# Sequence changes in a minibinder against a cyclodeaminase/cyclohydrolase domain protein

The target is a cyclodeaminase/cyclohydrolase domain-containing protein from Eubacteriales.

Target sequence: MGYISVLENILDSVDVTVGGGSASAFSGAMAAGLIGMVARLSLNKDYGLEDRKYIELADELDTLNVELIKGMQDDACAYMMITKAYKLPKSTDEEKAIRREAIESAGVGGALAPLNNANLCKRVYEIGKILEGKSNTNAASDLNIGINLAKVGVDGCVQNIEANLPLIKNESILEKFKNDINNIELKMEEI

Starting binder sequence: SKKEKKKEEIEKYVPTFGMLFIEDLKELIEKLEKTDDPEDIEEIIEEIIHLIELFESFVDFLLN

Predicted structure:
Amino acid sequence: MGYISVLENILDSVDVTVGGGSASAFSGAMAAGLIGMVARLSLNKDYGLEDRKYIELADELDTLNVELIKGMQDDACAYMMITKAYKLPKSTDEEKAIRREAIESAGVGGALAPLNNANLCKRVYEIGKILEGKSNTNAASDLNIGINLAKVGVDGCVQNIEANLPLIKNESILEKFKNDINNIELKMEEI
Amino acid sequence: SKKEKKKEEIEKYVPTFGMLFIEDLKELIEKLEKTDDPEDIEEIIEEIIHLIELFESFVDFLLN
Repeated sequence: MGYISVLENILDSVDVTVGGGSASAFSGAMAAGLIGMVARLSLNKDYGLEDRKYIELADELDTLNVELIKGMQDDACAYMMITKAYKLPKSTDEEKAIRREAIESAGVGGALAPLNNANLCKRVYEIGKILEGKSNTNAASDLNIGINLAKVGVDGCVQNIEANLPLIKNESILEKFKNDINNIELKMEEI
Repeated sequence: SKKEKKKEEIEKYVPTFGMLFIEDLKELIEKLEKTDDPEDIEEIIEEIIHLIELFESFVDFLLN
């Protein structure tokens, strides 16, 4: 499914197949675009950073934007694998056991997609905070909007990791996700 | 050992996730066989690429 199709499905309130995880990744992508624009509008003047730094940050945000657009699509793909797992046969004890294992594996994939997107959104947010007070003052509202969109992206992706954790029984894997969530949340507090 | 535990996780979860991956891939290949529209072909190939990348991320998560 191309990213435009994913976006159209987010906007369609009847569509139950694309939801908050993809929307959170897109929030991060929009943030990357706005914050990158602010960085480029800060060139050739003295806002507190060198031009080379603004270009470096804007180039990184362009990469993050592409990765978050990919992350929208990956989240939708991971959701479809969960729905496929639930549709597996369950008439025999062996079929039920296979189905339970498939649901857990799909749940791991379903939590991993938003985890990757959360880390991407976190980096977008971090760059926005670097530019705070050090960027074109005529674009201050765009920077604030971008920072808010990045934070929504992080928080939404974390909620989507957490929404998939009930599908996972393996305690070692659950602990890895919980540690990764905690690390993201601690970093967001430090920034 | 931590290495032995990771091997057990890989041996359990990679084939199971792979089963779901194969089913999705088969459906995408069937769609590809049924269409001649270049734009539809391109979209299906993009879906296959994202499916492969999701599986790669899954394996990387278990290895690390």

All structures and binding outcomes here are computed predictions, and none comes from a laboratory measurement.

## Mutant 1: F17I and N64H

With F17I and N64H, computed binding goes down, so the starting design remains the template, the best design so far on which each mutant is built. Binder F17, in helix 1, rests against target M81 and S105, while N64 at the binder's tip only grazes target K176. Isoleucine may cover that surface less well than a flat ring, but the mutant cannot be placed reliably on the target, and neither change is tested alone.

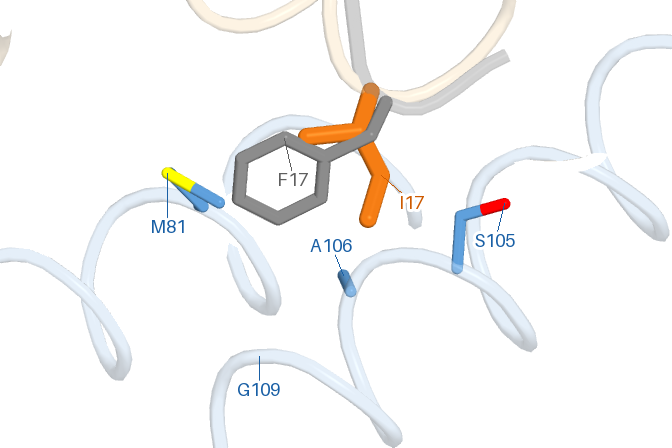
F17I, with the old side chain in gray, the new one in orange, and target M81, S105, A106 and G109 in blue. Each close-up shows one of several predicted models, with close polar atoms joined by dashes; the discussion ignores those that don't recur across predictions.

## Mutant 2: E46R and L62R

E46R and L62R send computed binding sharply down, and both are discarded. In the template these helix 2 residues make only glancing contact, E46 with target G2 and Q73, and L62 with target I173 and K176. No dependable complex emerges to explain the drop, though an arginine near target K176 could bring like charges together.

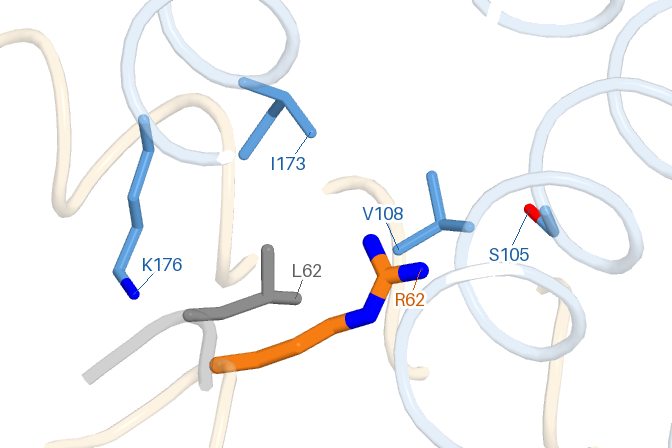
L62R beside target V108, I173 and K176.

## Mutant 3: M19F, L51Y and L62Y

Computed binding goes down with M19F, L51Y and L62Y, leaving the template as it is. Binder M19 lies against target I98, L51 meets target C77 and M81, and L62 sits at the fringe. Each becomes a bulkier aromatic residue, so crowding is plausible, but the mutant's placement is too uncertain to show where.

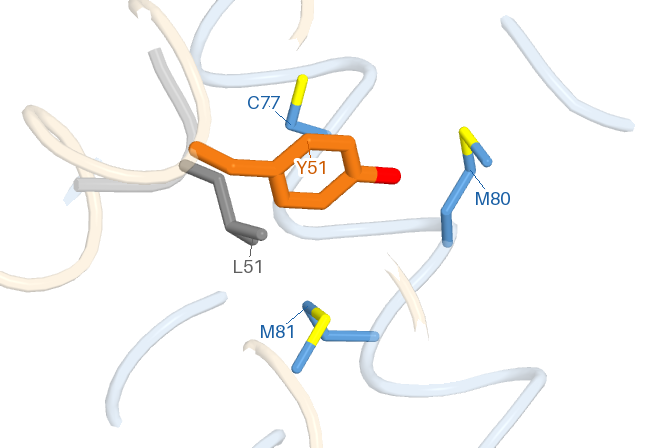
L51Y with target C77, M80 and M81.

## Mutant 4: Y13K and L54V

Pairing Y13K with L54V brings computed binding down, and neither is kept. Binder Y13 hydrogen-bonds to target E104 and N170 and packs against them and I173. Binder L54 covers target C77 and A78. Lysine lacks the broad ring and valine has less reach than leucine, so either might loosen the packing, although the new contacts cannot be modelled with confidence.

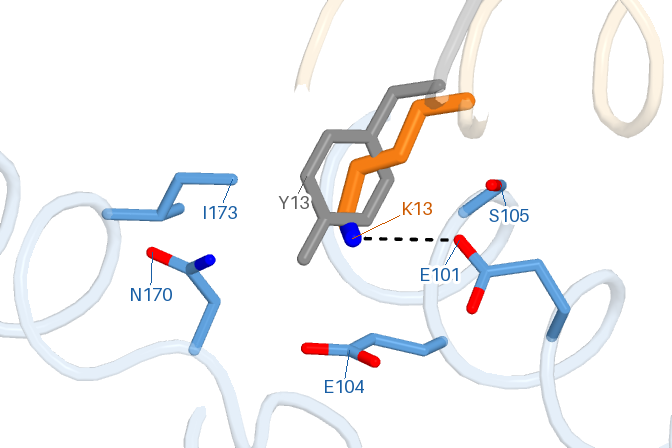
Y13K among target E104, S105, N170 and I173.

## Mutant 5: Y13N

On its own, Y13N takes computed binding down, so the template keeps its tyrosine. The bound arrangement is again unclear, but this time the loss belongs to one position. Asparagine can form hydrogen bonds, yet it is probably too short and polar to replace the ring's packing against target E104, N170 and I173.

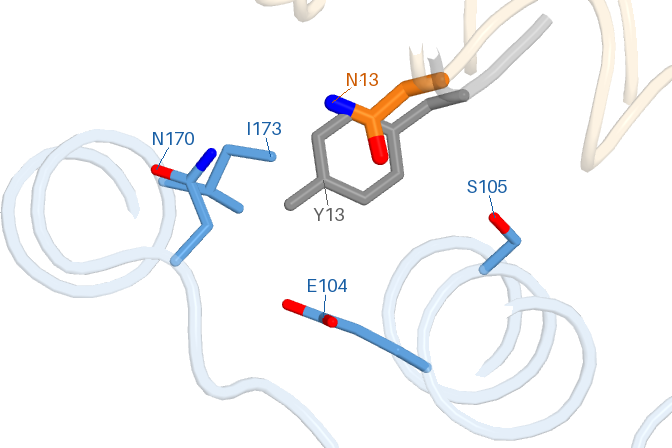
Y13N near target E104, N170 and I173.

## Mutant 6: T16A and D24A

T16A and D24A send computed binding sharply up, and this mutant becomes the template. Binder A16 still touches target E101, and A24 still touches target K84, despite giving up the salt bridge to it. Elsewhere, binder Y13 and F17 gain backbone hydrogen bonds to target S105, and binder L20 reaches target M81.

Alanine is small and favors helices, so it may let helix 1 settle more snugly against the target. Which change matters more is unknown.

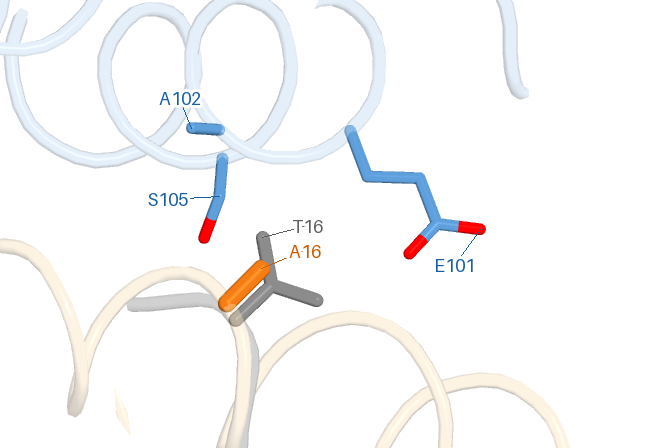
T16A facing target E101, A102 and S105.

## Mutant 7: A24L and F61D

Computed binding goes far down with A24L and F61D, and both are dropped. In the template, A24 touches target K84, while F61 nestles among target V108, L112, K176 and F177. The mutant yields no trustworthy complex. Putting a charged aspartate on that largely nonpolar patch is probably costly, although the larger leucine at binder position 24 could also contribute.

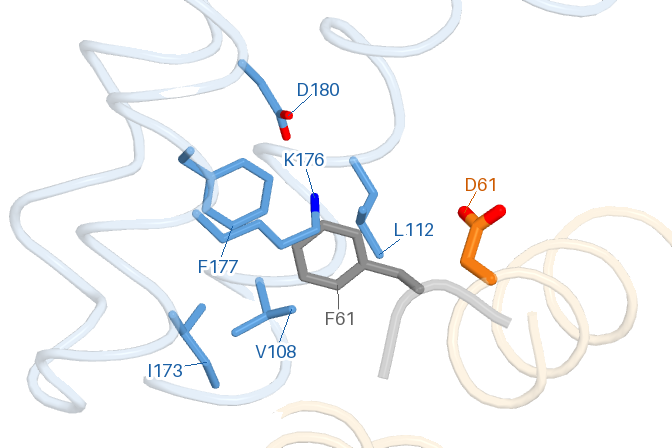
F61D among target V108, L112, K176 and F177.

## Mutant 8: S57M

With S57M alone, computed binding goes up, and the change joins the template. The binder's serine scarcely reaches target L112 and N116, whereas methionine packs against both. Binder A24 also picks up target M80 and binder F61 picks up target I173, while binder E53 stops packing against target K70. A long, flexible, nonpolar side chain seems to fill space that serine leaves empty.

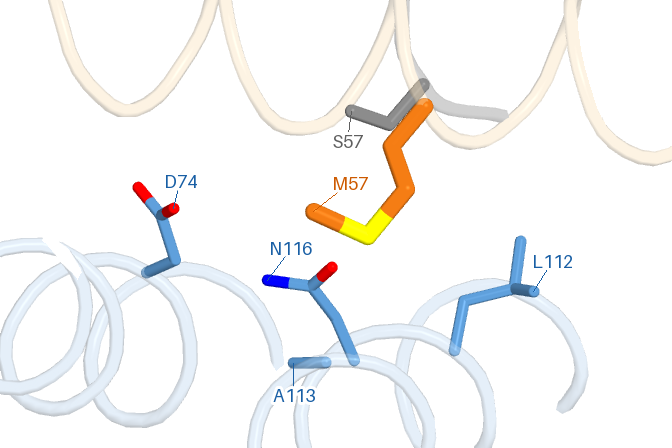
S57M alongside target L112, A113 and N116.

## Mutant 9: P15A and L54F

Together, P15A and L54F move computed binding up, and both carry forward. Binder F54 keeps leucine's contacts with target C77 and A78 and extends to D74, G109 and A113. Small target residues such as glycine and alanine plausibly leave room for a ring. Nearby, binder F58 also gains contact with target G109.

Binder position 15 has no lasting target contact before or after, but removing a proline may steady helix 1, so the credit cannot go to F54 alone.

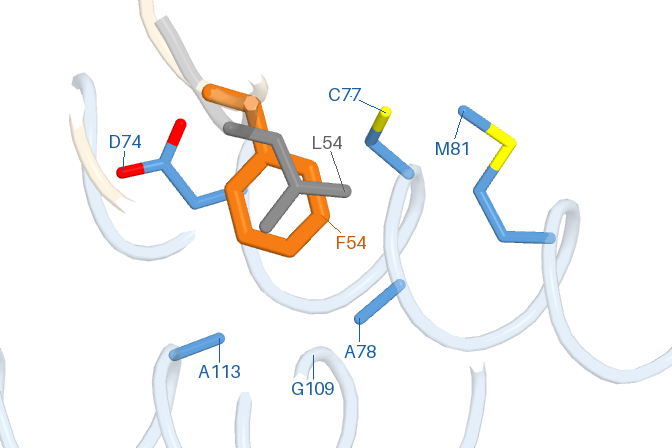
L54F with target D74, C77, A78, G109 and A113.

## Mutant 10: E43T

E43T leaves computed binding about level and is not adopted. The binder's glutamate merely brushes target G2, and threonine makes no persistent contact. Binder H50 shifts its hydrogen bonding from target Q73 to D74 with no evident net benefit. Position 43 appears to be peripheral.

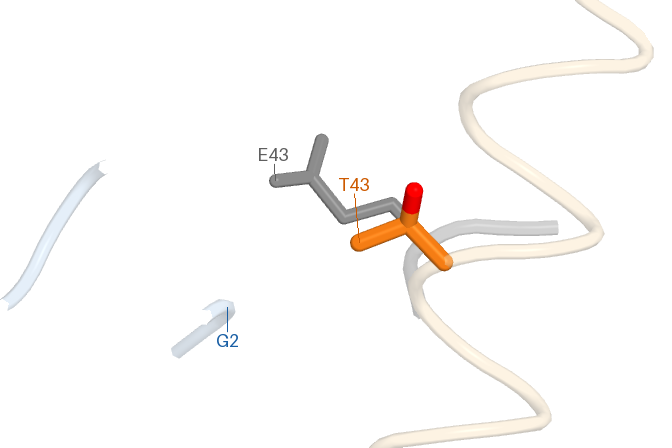
E43T near target G2.

## Mutant 11: K6Q and L51I

Computed binding holds roughly steady with K6Q and L51I, so the template stands. Binder position 6 does not engage the target in either form. Binder L51 by now only skims target C77, M80 and M81, and isoleucine settles against C77. Exchanging similarly sized nonpolar residues seems to be tolerated here.

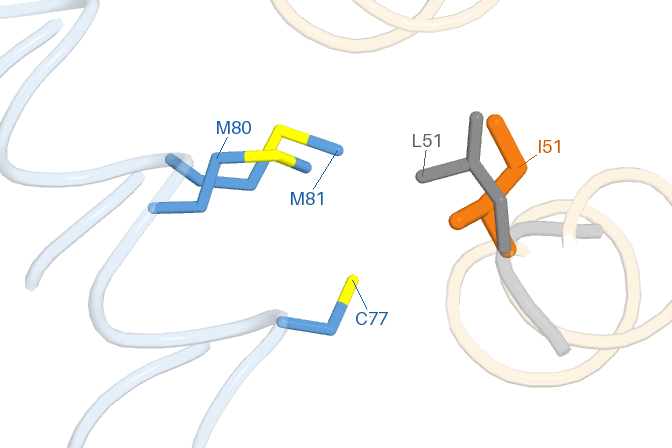
L51I beside target C77, M80 and M81.

## Mutant 12: K12E, L20H and F61L

K12E, L20H and F61L drive computed binding steeply down, and none is retained. Binder E12 loses the lysine's contact with target E101, perhaps through charge repulsion. Binder H20 keeps leucine's contacts with target M81, K84, A85 and A102 and adds a hydrogen bond to the M81 backbone, but it puts a polar ring in mostly nonpolar surroundings.

Binder L61 holds target L112 and adds N116, while letting go of V108, K176 and F177. Any of these changes could contribute, and the new hydrogen bond does not make up for them.

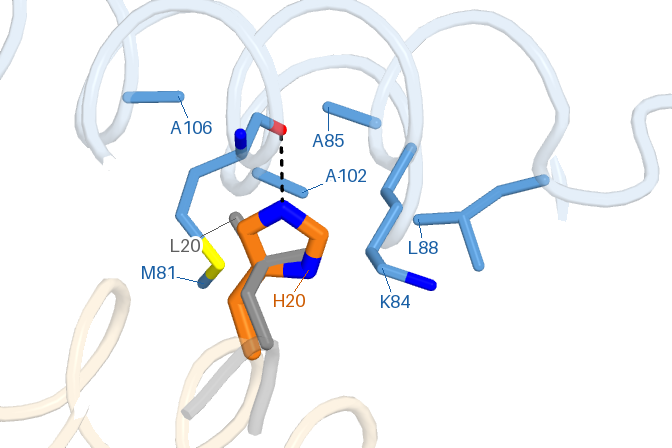
L20H among target M81, K84, A85 and A102.

## Mutant 13: Y13H and H50N

Y13H with H50N leaves computed binding essentially unchanged, and the template stays. Binder H13 still packs against target E104 and I173 and hydrogen-bonds to S105, though tyrosine's bonds to E104 and N170 are gone. Binder N50 keeps a hydrogen bond to target Q73 but loses the packing against K70 and Q73. Set beside Y13N, this suggests that packing at position 13 matters more than tyrosine's particular hydrogen bonds.

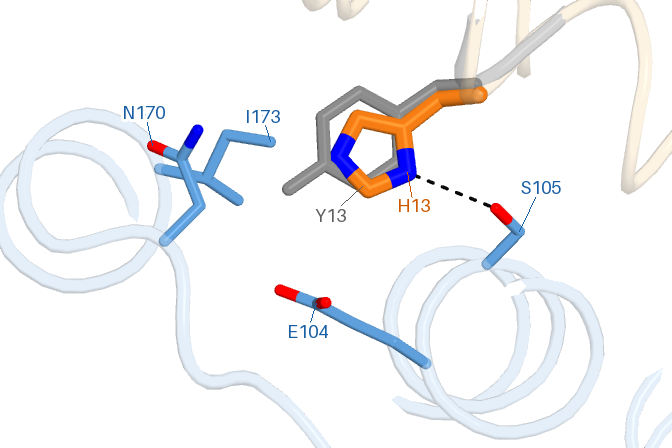
Y13H with target E104, S105, N170 and I173.

## Mutant 14: E27P, E47A and F54V

Under E27P, E47A and F54V, computed binding goes down, and all are set aside. Binder P27 loses the salt bridge to target K84 and may distort helix 1. Binder A47 still touches target M1 but cannot hydrogen-bond to its backbone. Binder V54 retains target D74, C77 and A78 while falling short of G109 and A113. Both mutants with V54 lose ground, which hints that size matters there, though neither isolates it.

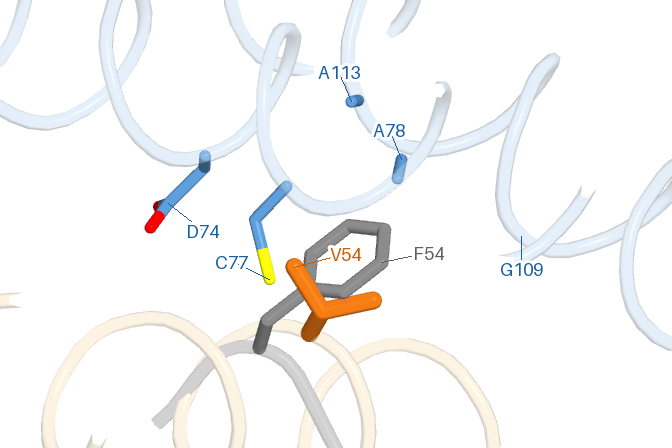
F54V facing target D74, C77, A78, G109 and A113.

## Mutant 15: Y13L, F21V and L51I

Computed binding goes up with Y13L, F21V and L51I, and all enter the template. Binder L13 packs against target E104 and S105 without tyrosine's hydrogen bonds, consistent with those bonds being dispensable. Binder V21, like the phenylalanine before it, hardly meets target M81, and binder I51 now leans on target M80. Binder F17 gains a backbone hydrogen bond to target S105, and binder H50 bonds to the backbone of target Q73 and D74.

L51I made little difference when paired with K6Q, and the contacts do not reveal which change drives this gain.

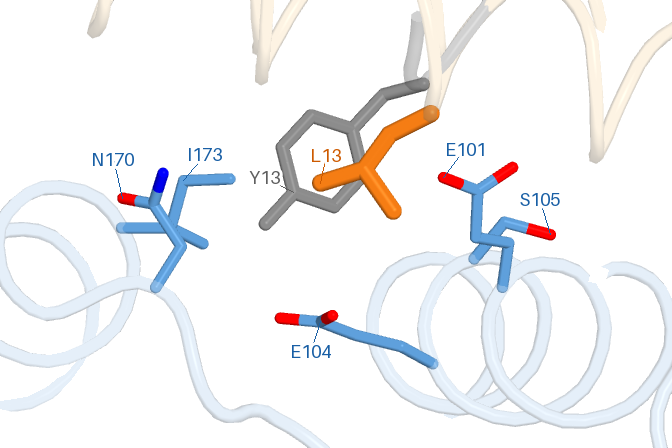
Y13L near target E101, E104, S105, N170 and I173.

## The resulting design

Mutant 15 is the best design overall, with computed binding far above that of the start. It carries Y13L, P15A, T16A, F21V, D24A, L51I, L54F and S57M.

Final binder sequence: SKKEKKKEEIEKLVAAFGMLVIEALKELIEKLEKTDDPEDIEEIIEEIIHIIEFFEMFVDFLLN

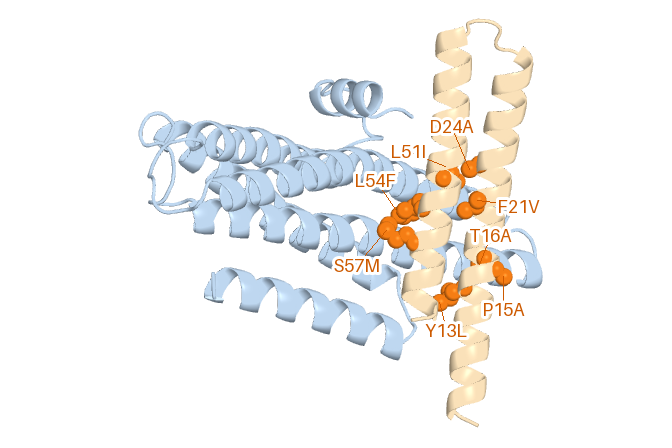
The final complex, with the target in pale blue, the binder in pale orange, and side chains that differ from the start as orange spheres.

## What this target wants from a binder

The predictions favor a largely nonpolar face spread across both binder helices. On helix 1, F17 and L20 cover the surface around target M81, A85, A102 and S105. Position 13 appears to need enough bulk to pack against target E104, which leucine supplies. Small alanines at binder positions 16 and 24 are favored as a pair, even at the cost of a salt bridge.

On helix 2, the predictions favor large hydrophobic side chains: F54 spanning target C77, G109 and A113, M57 reaching target L112 and N116, F58 over target V108, and F61 against target L112, K176 and F177. Among these, only M57 has its benefit shown in isolation.

Polar contacts border this face, though none is tested alone. Binder E27 and E53 form salt bridges with target K84 and K70, and binder E9, E47 and H50 hydrogen-bond to target N170, M1 and D74, respectively.

The predictions argue against asparagine at binder position 13. Less directly, because the changes come in groups, they discourage shrinking F54 or F61, placing polar or charged residues at positions 20, 61 or 62, and putting proline within helix 1.